Researcher: The target is a cytoplasmic protein from Burkholderiales, possibly just one domain of it.

Target sequence: MKPNFRILLSAFSPAPTVLRATLFKEIGWDDLVDNQAYWDTCAIRMSLALIKSGMTIPGRMEIKSGVHWGKFIEPGQSKLSSILARPGYLGRPERFKKSEAEEGIGQRSGIVSFFDIDPPSDTQHGHIDLVRPENNFRRCSSACYWGSSKVWFWPL

Starting minibinder: EAMTADELLRLWNAAHDKYDGGYSSSSSSSSGSSSSDSDDALDRIADLSDEEWEILMEAERKQ

Computed backbone of the complex, before any changes:
């Protein structure tokens, strides 16, 4: 079942406004706050927003606290993207190569996943986010990486 | 020609190893697959049929 974008956007905890510690406390992962394996939180935030919007995610990590305890989060950006590509989830994404995504997405809203982001970091090679139009540009809730070599998009 | 369970698992691992390296014990392979291998694998994953998805998920569950 496809989530409603407006609901998903209101449920999303963007990195600039919701700190890691606050996010991890909500889901009962206080013991992981200083664990570098979970430093990149983009897929965690997306999984949680999707759960709040009514989707079940076959993820690897259990929510340990709050109203969604016992549900699962997929902390890996590429694995979450692949899960969402399944027919019972969001289905096949529109797929763009380097420099093609902004024109291809146009003024649509949805979920965007960036692969091979530029610049990468030791803890982040991809990023998944919500995207929506802002005037003649596109706004991501946490960050956009339009220089990425591969971009997947699901219109919502 | 449907892929076998072993081929699908190899595809799955190739697609995700570069991006998910921090979530399991990092026994050494921080640079698992090259960029072109993961790109090819991601494209194939995105195009899997319902049948291939079922085979893959069954194989992953048995691991």
């Amino acid at each position: 079942m496809k989530p409603n974008f407006r609901i998903l956007l209101s449920a999303f905890s963007p990195a600039p406004t919701v700190l890691r510690a606050t996010l991890f406390k909500e889901i009962g992962w206080d013991d992981l706050v200083d664990n570098q394996a979970y430093w990149d939180t983009c897929a965690i935030r997306m999984s949680l927003a999707l759960i709040k919007s009514g989707m079940t995610i076959p993820g690897r990590m259990e929510i340990k606290s709050g109203v969604h305890w016992g549900k699962f989060i997929e902390p890996g950006q590429s694995k979450l993207s692949s899960i969402l590509a399944r027919p019972g989830y969001l289905g096949r994404p529109e797929r763009f190569k380097k420099s093609e995504a902004e024109e291809g997405i146009g003024q649509r809203s949805g979920i965007v996943s960036f692969f091979d982001i530029d610049p990468p970091s030791d803890t982040q090679h991809g990023h998944i986010d919500l995207v929506r139009p802002e005037n003649n540009f596109r706004r991501c809730s946490s960050a956009c990486y339009w220089g990425s070599s591969k971009v997947w998009f699901w219109p919502l | 020609e449907a892929m076998t369970a072993d081929e699908l698992l190899r595809l799955w691992n190739a697609a995700h190893d570069k991006y998910d390296g921090g979530y399991s014990s990092s026994s050494s392979s921080s640079s698992g697959s090259s960029s072109s291998d993961s790109d090819d694998a991601l494209d194939r994953i995105a195009d899997l049929s319902d049948e291939e998805w079922e085979i893959l998920m069954e194989a992953e569950r048995k691991q």

Modeller: Everything said here about structures and binding comes from computational prediction, not measurement.

Researcher: The first round is Leu42Met, in the binder's second helix. How does it fare?

Modeller: Predicted binding is weaker. Leu42 lies against the target's Phe115, Lys150 and Trp152. Methionine keeps both aromatic partners but trades Lys150 for Ser78. Branched leucine may fit this hydrophobic patch better than a flexible chain does. The starting design remains the incumbent.

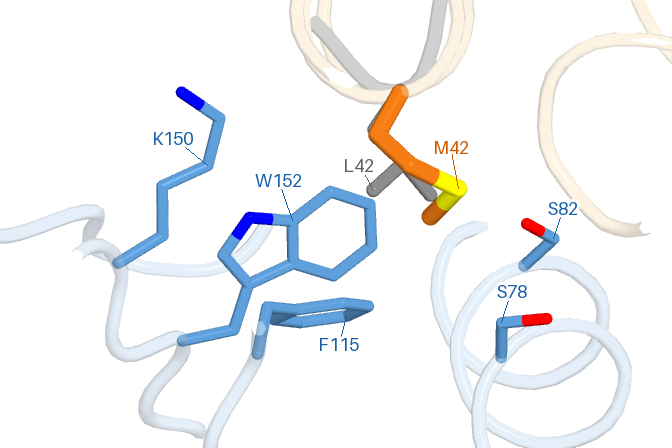
Leu42Met near the target's Ser78, Phe115, Lys150 and Trp152, with the old side chain gray, the new one orange and target residues blue. In every panel, a dashed line is a polar contact in that particular model; the description keeps to bonds found in a majority of the models.

Researcher: What about Asp39Trp, in the same helix?

Modeller: Computed binding goes down. Aspartate touches the target's Lys150, and tryptophan adds Phe115 and Asp116. However, the binder's Lys18 loses its salt bridge to Asp116 and its contact with the target's His125. The large ring may disturb more than it contributes.

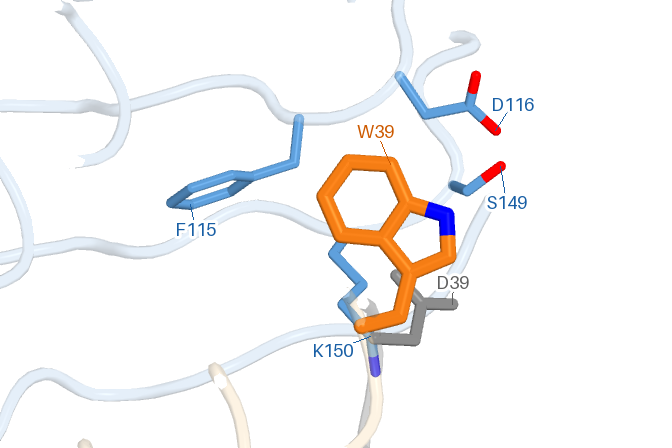
Asp39Trp with the target's Phe115, Asp116 and Lys150.

Researcher: And Asp47Tyr, at the far end of that helix?

Modeller: That is predicted to diminish binding. Asp47 forms a salt bridge with the target's Arg95 and a backbone hydrogen bond with Arg92. Tyrosine rests against both and hydrogen-bonds to Arg95, but the pose shifts, and the binder's Tyr19, Ala46 and Trp53 each lose a contact. A small acid seems better suited to these arginines.

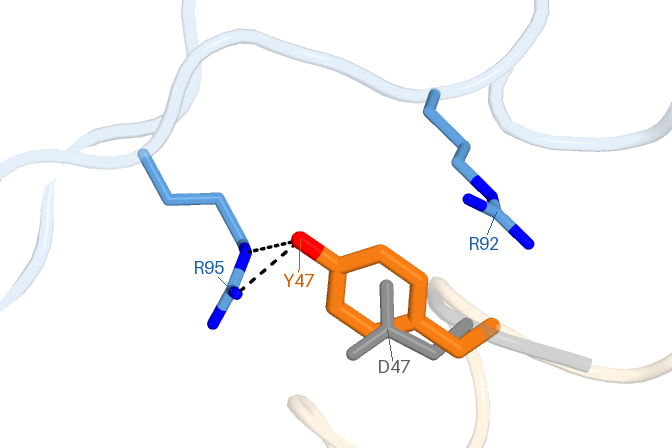
Asp47Tyr beside the target's Arg92 and Arg95.

Researcher: Suppose Tyr23Val, in the loop after the first helix, comes with Ser35His and Asp47Gln in the second.

Modeller: The variant is inferior by the score. Val23 meets the target's Ala37, where tyrosine has no stable partner, and residue 35 only grazes the target's Asp116 either way. Neutral Gln47 gives up the Arg95 salt bridge and hardly reaches either arginine. The lost charge is a plausible cause, though the mutations cannot be separated.

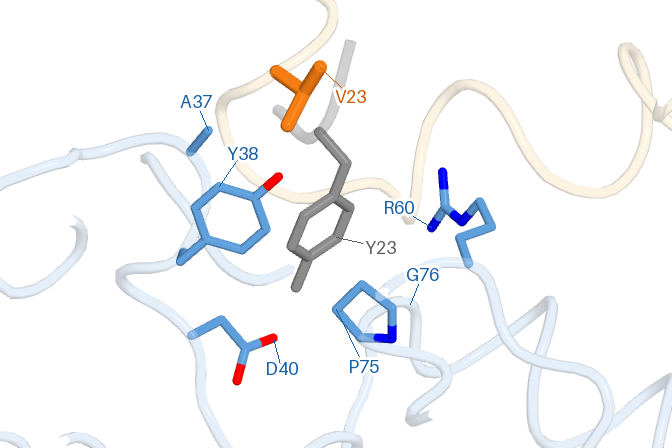
Tyr23Val with the target's Ala37, Tyr38 and Arg60.

Researcher: How do Leu42Ala, Ala46Asp and Asp47Gly do, all along the second helix?

Modeller: Predicted binding is far weaker, and no reliable binding arrangement emerges. From the incumbent's contacts, I infer that shrinking Leu42 uncovers the target's Phe115 and Trp152, while Asp46 puts a charge where alanine meets Trp152. Glycine removes the acid paired with Arg95 and tends to loosen helices. Any of these could contribute.

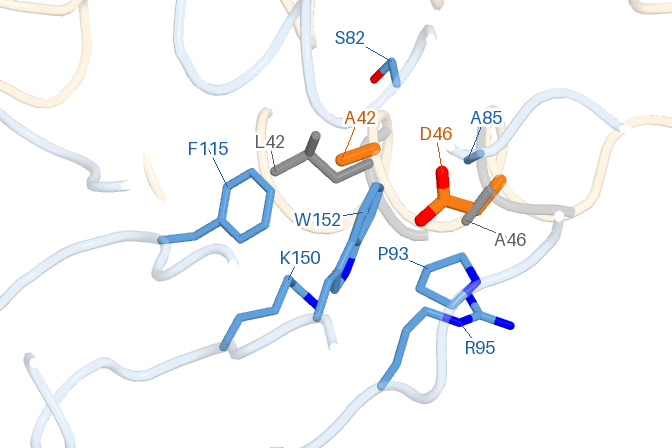
Ala46Asp and Leu42Ala laid onto the incumbent's pose, near the target's Arg95, Phe115 and Trp152.

Researcher: Next come Ala15Arg in the first helix, Asp20Leu in the loop, and Leu42Val.

Modeller: This is expected to be a much weaker binder, and its placement is uncertain. In the incumbent, Ala15 only brushes the target's Ser78, while Asp20 pairs with Arg60 despite the like charge of nearby Glu74. Leucine cannot make that salt bridge, and valine may fall short of the aromatic patch. The blame cannot be assigned to one mutation.

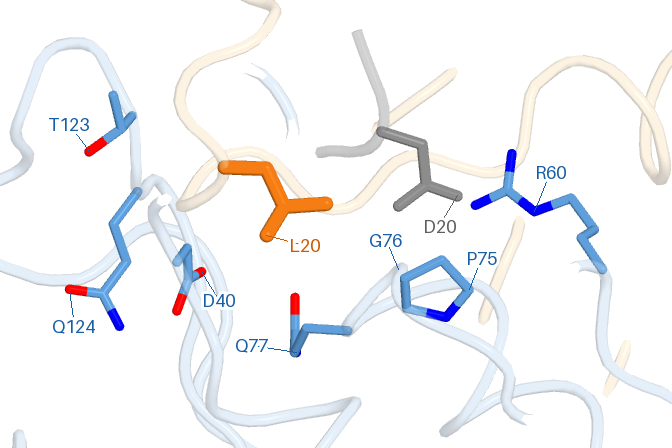
Asp20Leu laid onto the incumbent's pose, near the target's Arg60, Pro75 and Gly76.

Researcher: What happens with Asp39Val and Ala46Gly, plus Asp50Asn in the third helix?

Modeller: Computed binding drops, without a dependable pose to inspect. Valine removes an acid beside the target's Lys150, and glycine removes the methyl group touching Arg95 and Trp152. Both also favor helices poorly, which may matter. Asp50 has only marginal contact with the target's Pro87 to begin with.

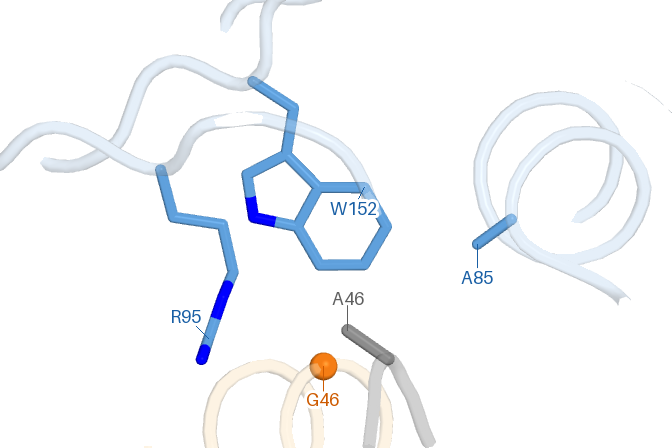
Ala46Gly with the target's Ala85, Arg95 and Trp152.

Researcher: And His16Lys in the first helix, with Asp43Leu and Asp47Ala?

Modeller: They are predicted to diminish binding sharply, leaving the pose unresolved. His16 hydrogen-bonds to the target's Ser78 and Ser82 and lies against Lys79, so lysine would bring like charges together. Asp43 bridges to the target's Arg95 and Lys150, and replacing it along with Asp47 probably leaves that basic patch without its partners.

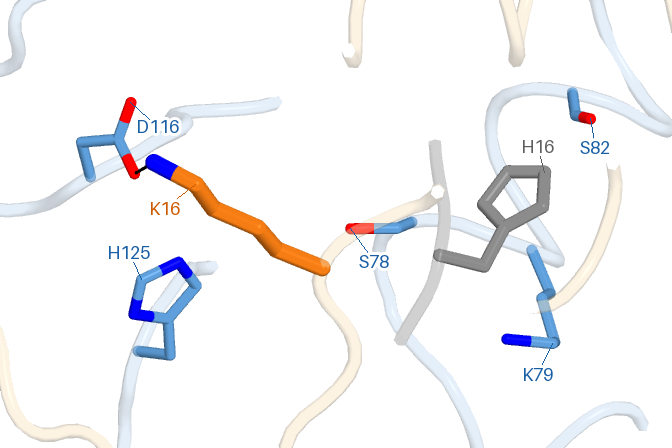
His16Lys near the target's Ser78, Lys79 and Ser82.

Researcher: What does His16Phe do alone?

Modeller: It is far inferior by the score, again with no trustworthy pose. Phenylalanine keeps a flat ring but lacks the nitrogens that can hydrogen-bond to the target's Ser78 and Ser82. This suggests the site needs histidine's polar character as well as its shape.

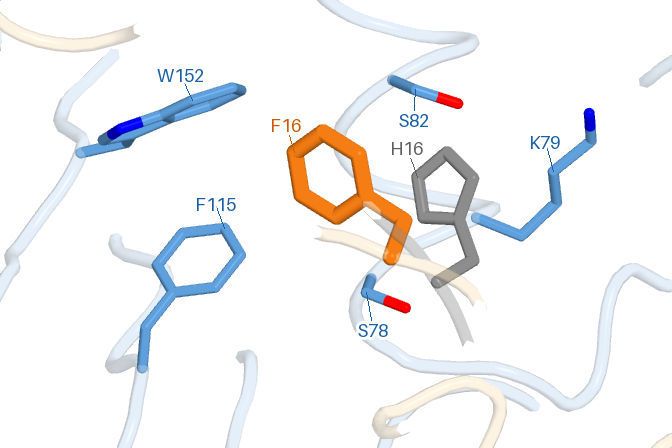
His16Phe near the target's Ser78, Lys79 and Ser82.

Researcher: How about Ser35Leu, early in the second helix?

Modeller: Predicted binding weakens. Serine just skims the target's Asp116, and leucine finds no lasting partner, so the added hydrophobic surface has nothing to cover. The binder's Tyr23 gains contact with the target's Arg60, but the contacts do not explain the decline.

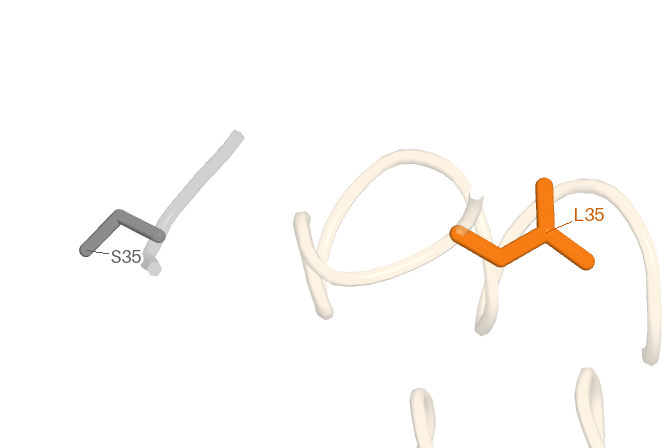
Ser35Leu, with the old binder laid onto the new pose and no target residue near enough to draw.

Researcher: What comes of Ala46Ile, in the second helix?

Modeller: Computed binding goes up, and this becomes the incumbent. Alanine touches the target's Arg95 and Trp152. Isoleucine keeps both, extends to Ala85 and Arg92, and makes a backbone hydrogen bond with Arg92. It probably fills spare room lined by the tryptophan ring and the arginines' hydrocarbon stems. The binder's Asp47 switches its salt bridge from Arg95 to Arg92, and Asp20 gains one with the target's Lys79.

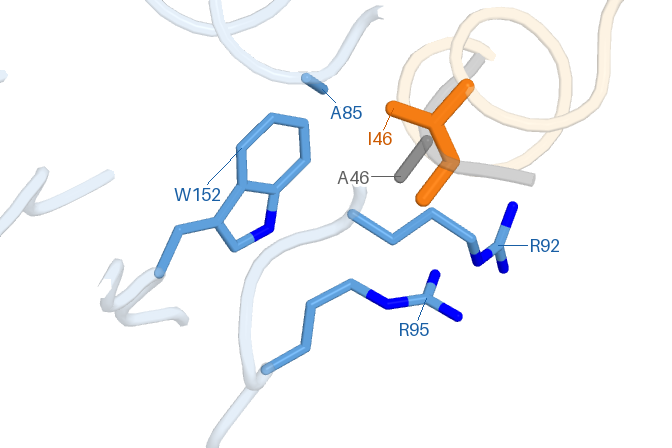
Ala46Ile among the target's Ala85, Arg92, Arg95 and Trp152.

Researcher: With Ile46 in place, what about Met57Phe in the third helix?

Modeller: It is expected to be a far weaker binder. Met57 touches the target's Arg86 in the starting design but has no consistent partner in the incumbent. Phenylalanine reaches the target's Pro58, which hardly explains such a fall. The rigid ring might disturb the binder's own packing.

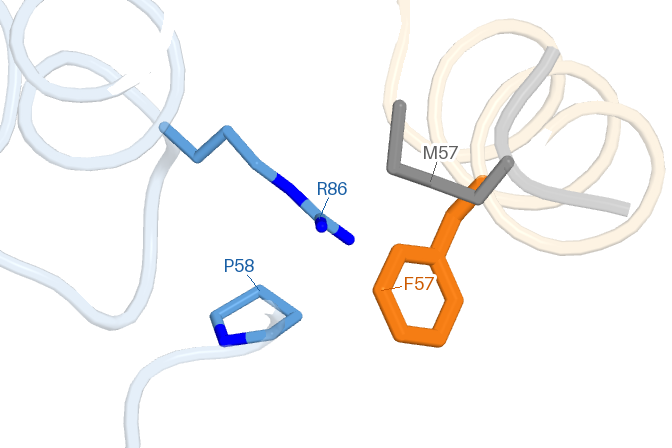
Met57Phe with the target's Pro58 and Arg86.

Researcher: How does the loop take Asp20Glu, Gly21Pro and Tyr23Ser together?

Modeller: Computed binding falls steeply, and the binder sits differently. Asp20 pairs with the target's Arg60 and Lys79, whereas Glu20 holds neither despite its equal charge. Residue 21 moves from light contact with the target's Ala37 and Thr123 to light contact with Gly59 and Phe72. Ser23 has no stable partner. These losses could be consequences of the new pose as much as causes.

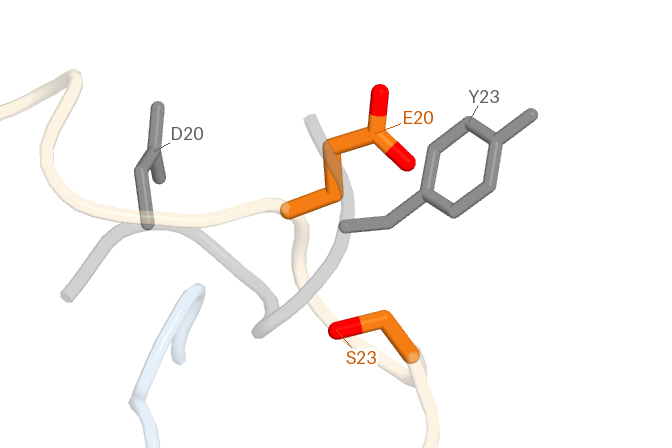
Asp20Glu and Tyr23Ser, with the old binder laid onto the new pose and no target residue near enough to draw.

Researcher: And Tyr23Ser by itself?

Modeller: Predicted binding is much weaker here too, with an altered pose, so this mutation could suffice to explain the previous round. Tyr23 only brushes the target's Ala37, so direct contact does not account for it. Its bulk may help organize a loop rich in serine and glycine.

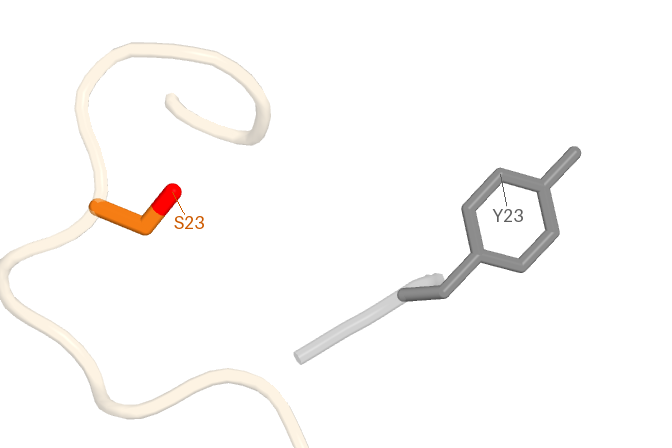
Tyr23Ser, with the old binder laid onto the new pose and no target residue near enough to draw.

Researcher: What of Gly21Pro with Ser35Lys and, in the third helix, Trp53Phe?

Modeller: The combination is inferior by the score. Pro21 settles against the target's Tyr38, Pro75 and Gly76, while Lys35 engages nothing steadily. Phe53 keeps tryptophan's partners, the target's Ile83 and Arg86, with a smaller ring. The binder's Asp39 and Asp43 both lose hold of the target's Lys150, which may outweigh the proline's contacts.

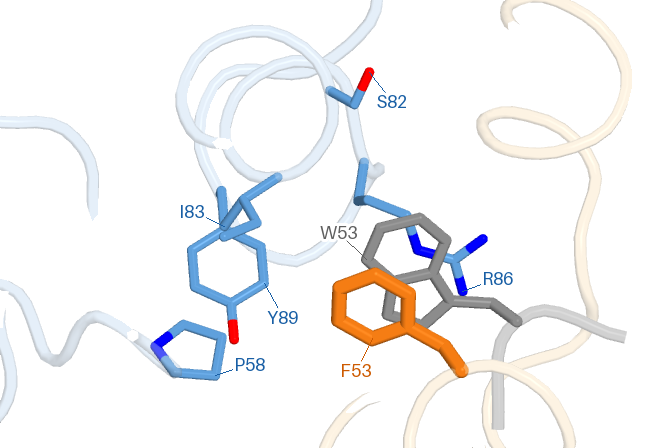
Trp53Phe with the target's Ser82, Ile83 and Arg86.

Researcher: And Gly21Pro with Ser24Pro in the loop and Glu60Leu in the third helix?

Modeller: These are predicted to boost binding, and all are carried forward. Pro21 lies on the target's Pro75 and Gly76, and the binder's Gly22 gains a backbone-to-backbone hydrogen bond with the target's Ala37. Residue 24 has no steady contact before or after, and Leu60 gives up glutamate's salt bridge to the target's Lys79. The prolines may stiffen the loop in a useful shape, but no mutation is isolated, and Gly21Pro also appears in two losing variants.

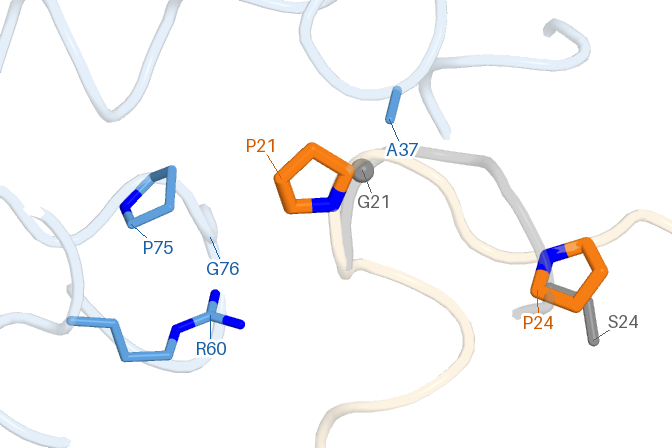
Gly21Pro and Ser24Pro near the target's Ala37, Pro75 and Gly76.

Researcher: Which design is best overall?

Modeller: That last one, carrying Gly21Pro, Ser24Pro, Ala46Ile and Glu60Leu. Its predicted binding is far stronger than the starting design's, and its interface is modelled with confidence.

Final sequence: EAMTADELLRLWNAAHDKYDPGYPSSSSSSSGSSSSDSDDALDRIIDLSDEEWEILMEALRKQ

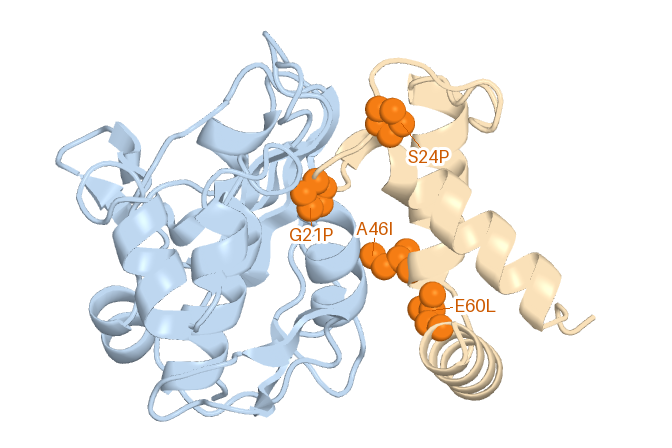
The whole final complex, with the target pale blue, the binder pale orange and side chains that differ from the start as orange spheres.

Researcher: What does this target want from a binder?

Modeller: The predictions favor branched hydrophobic side chains around the target's Phe115 and Trp152, namely the binder's Leu42 and Ile46. Around them, they favor acids facing the target's basic residues: Asp39 at Lys150, Asp43 at Arg95 and Lys150, Asp47 at Arg92, and Asp20 at Arg60 and Lys79.

In the first helix, they favor the polar ring of His16 at the target's Ser78 and Ser82. The binder's Trp12, Lys18 and Tyr19 also carry the modelled interface, though none is varied: Trp12 covers Lys79 and Ser82, Lys18 pairs with Asp116, and Tyr19 lies on Phe115 and His125. The best design also keeps Trp53 against the target's Ile83 and Arg86, and has a proline-containing loop that retains Tyr23.

The predictions argue against bulky aromatics at binder positions 39, 47 and 57, phenylalanine at 16, serine at 23, methionine at 42 and leucine at 35. Combinations that strip the interface acids or shrink residues 42 and 46 also fare poorly. Extra contacts alone are a poor guide, since added bulk seems to pay where it fills room without displacing its neighbours.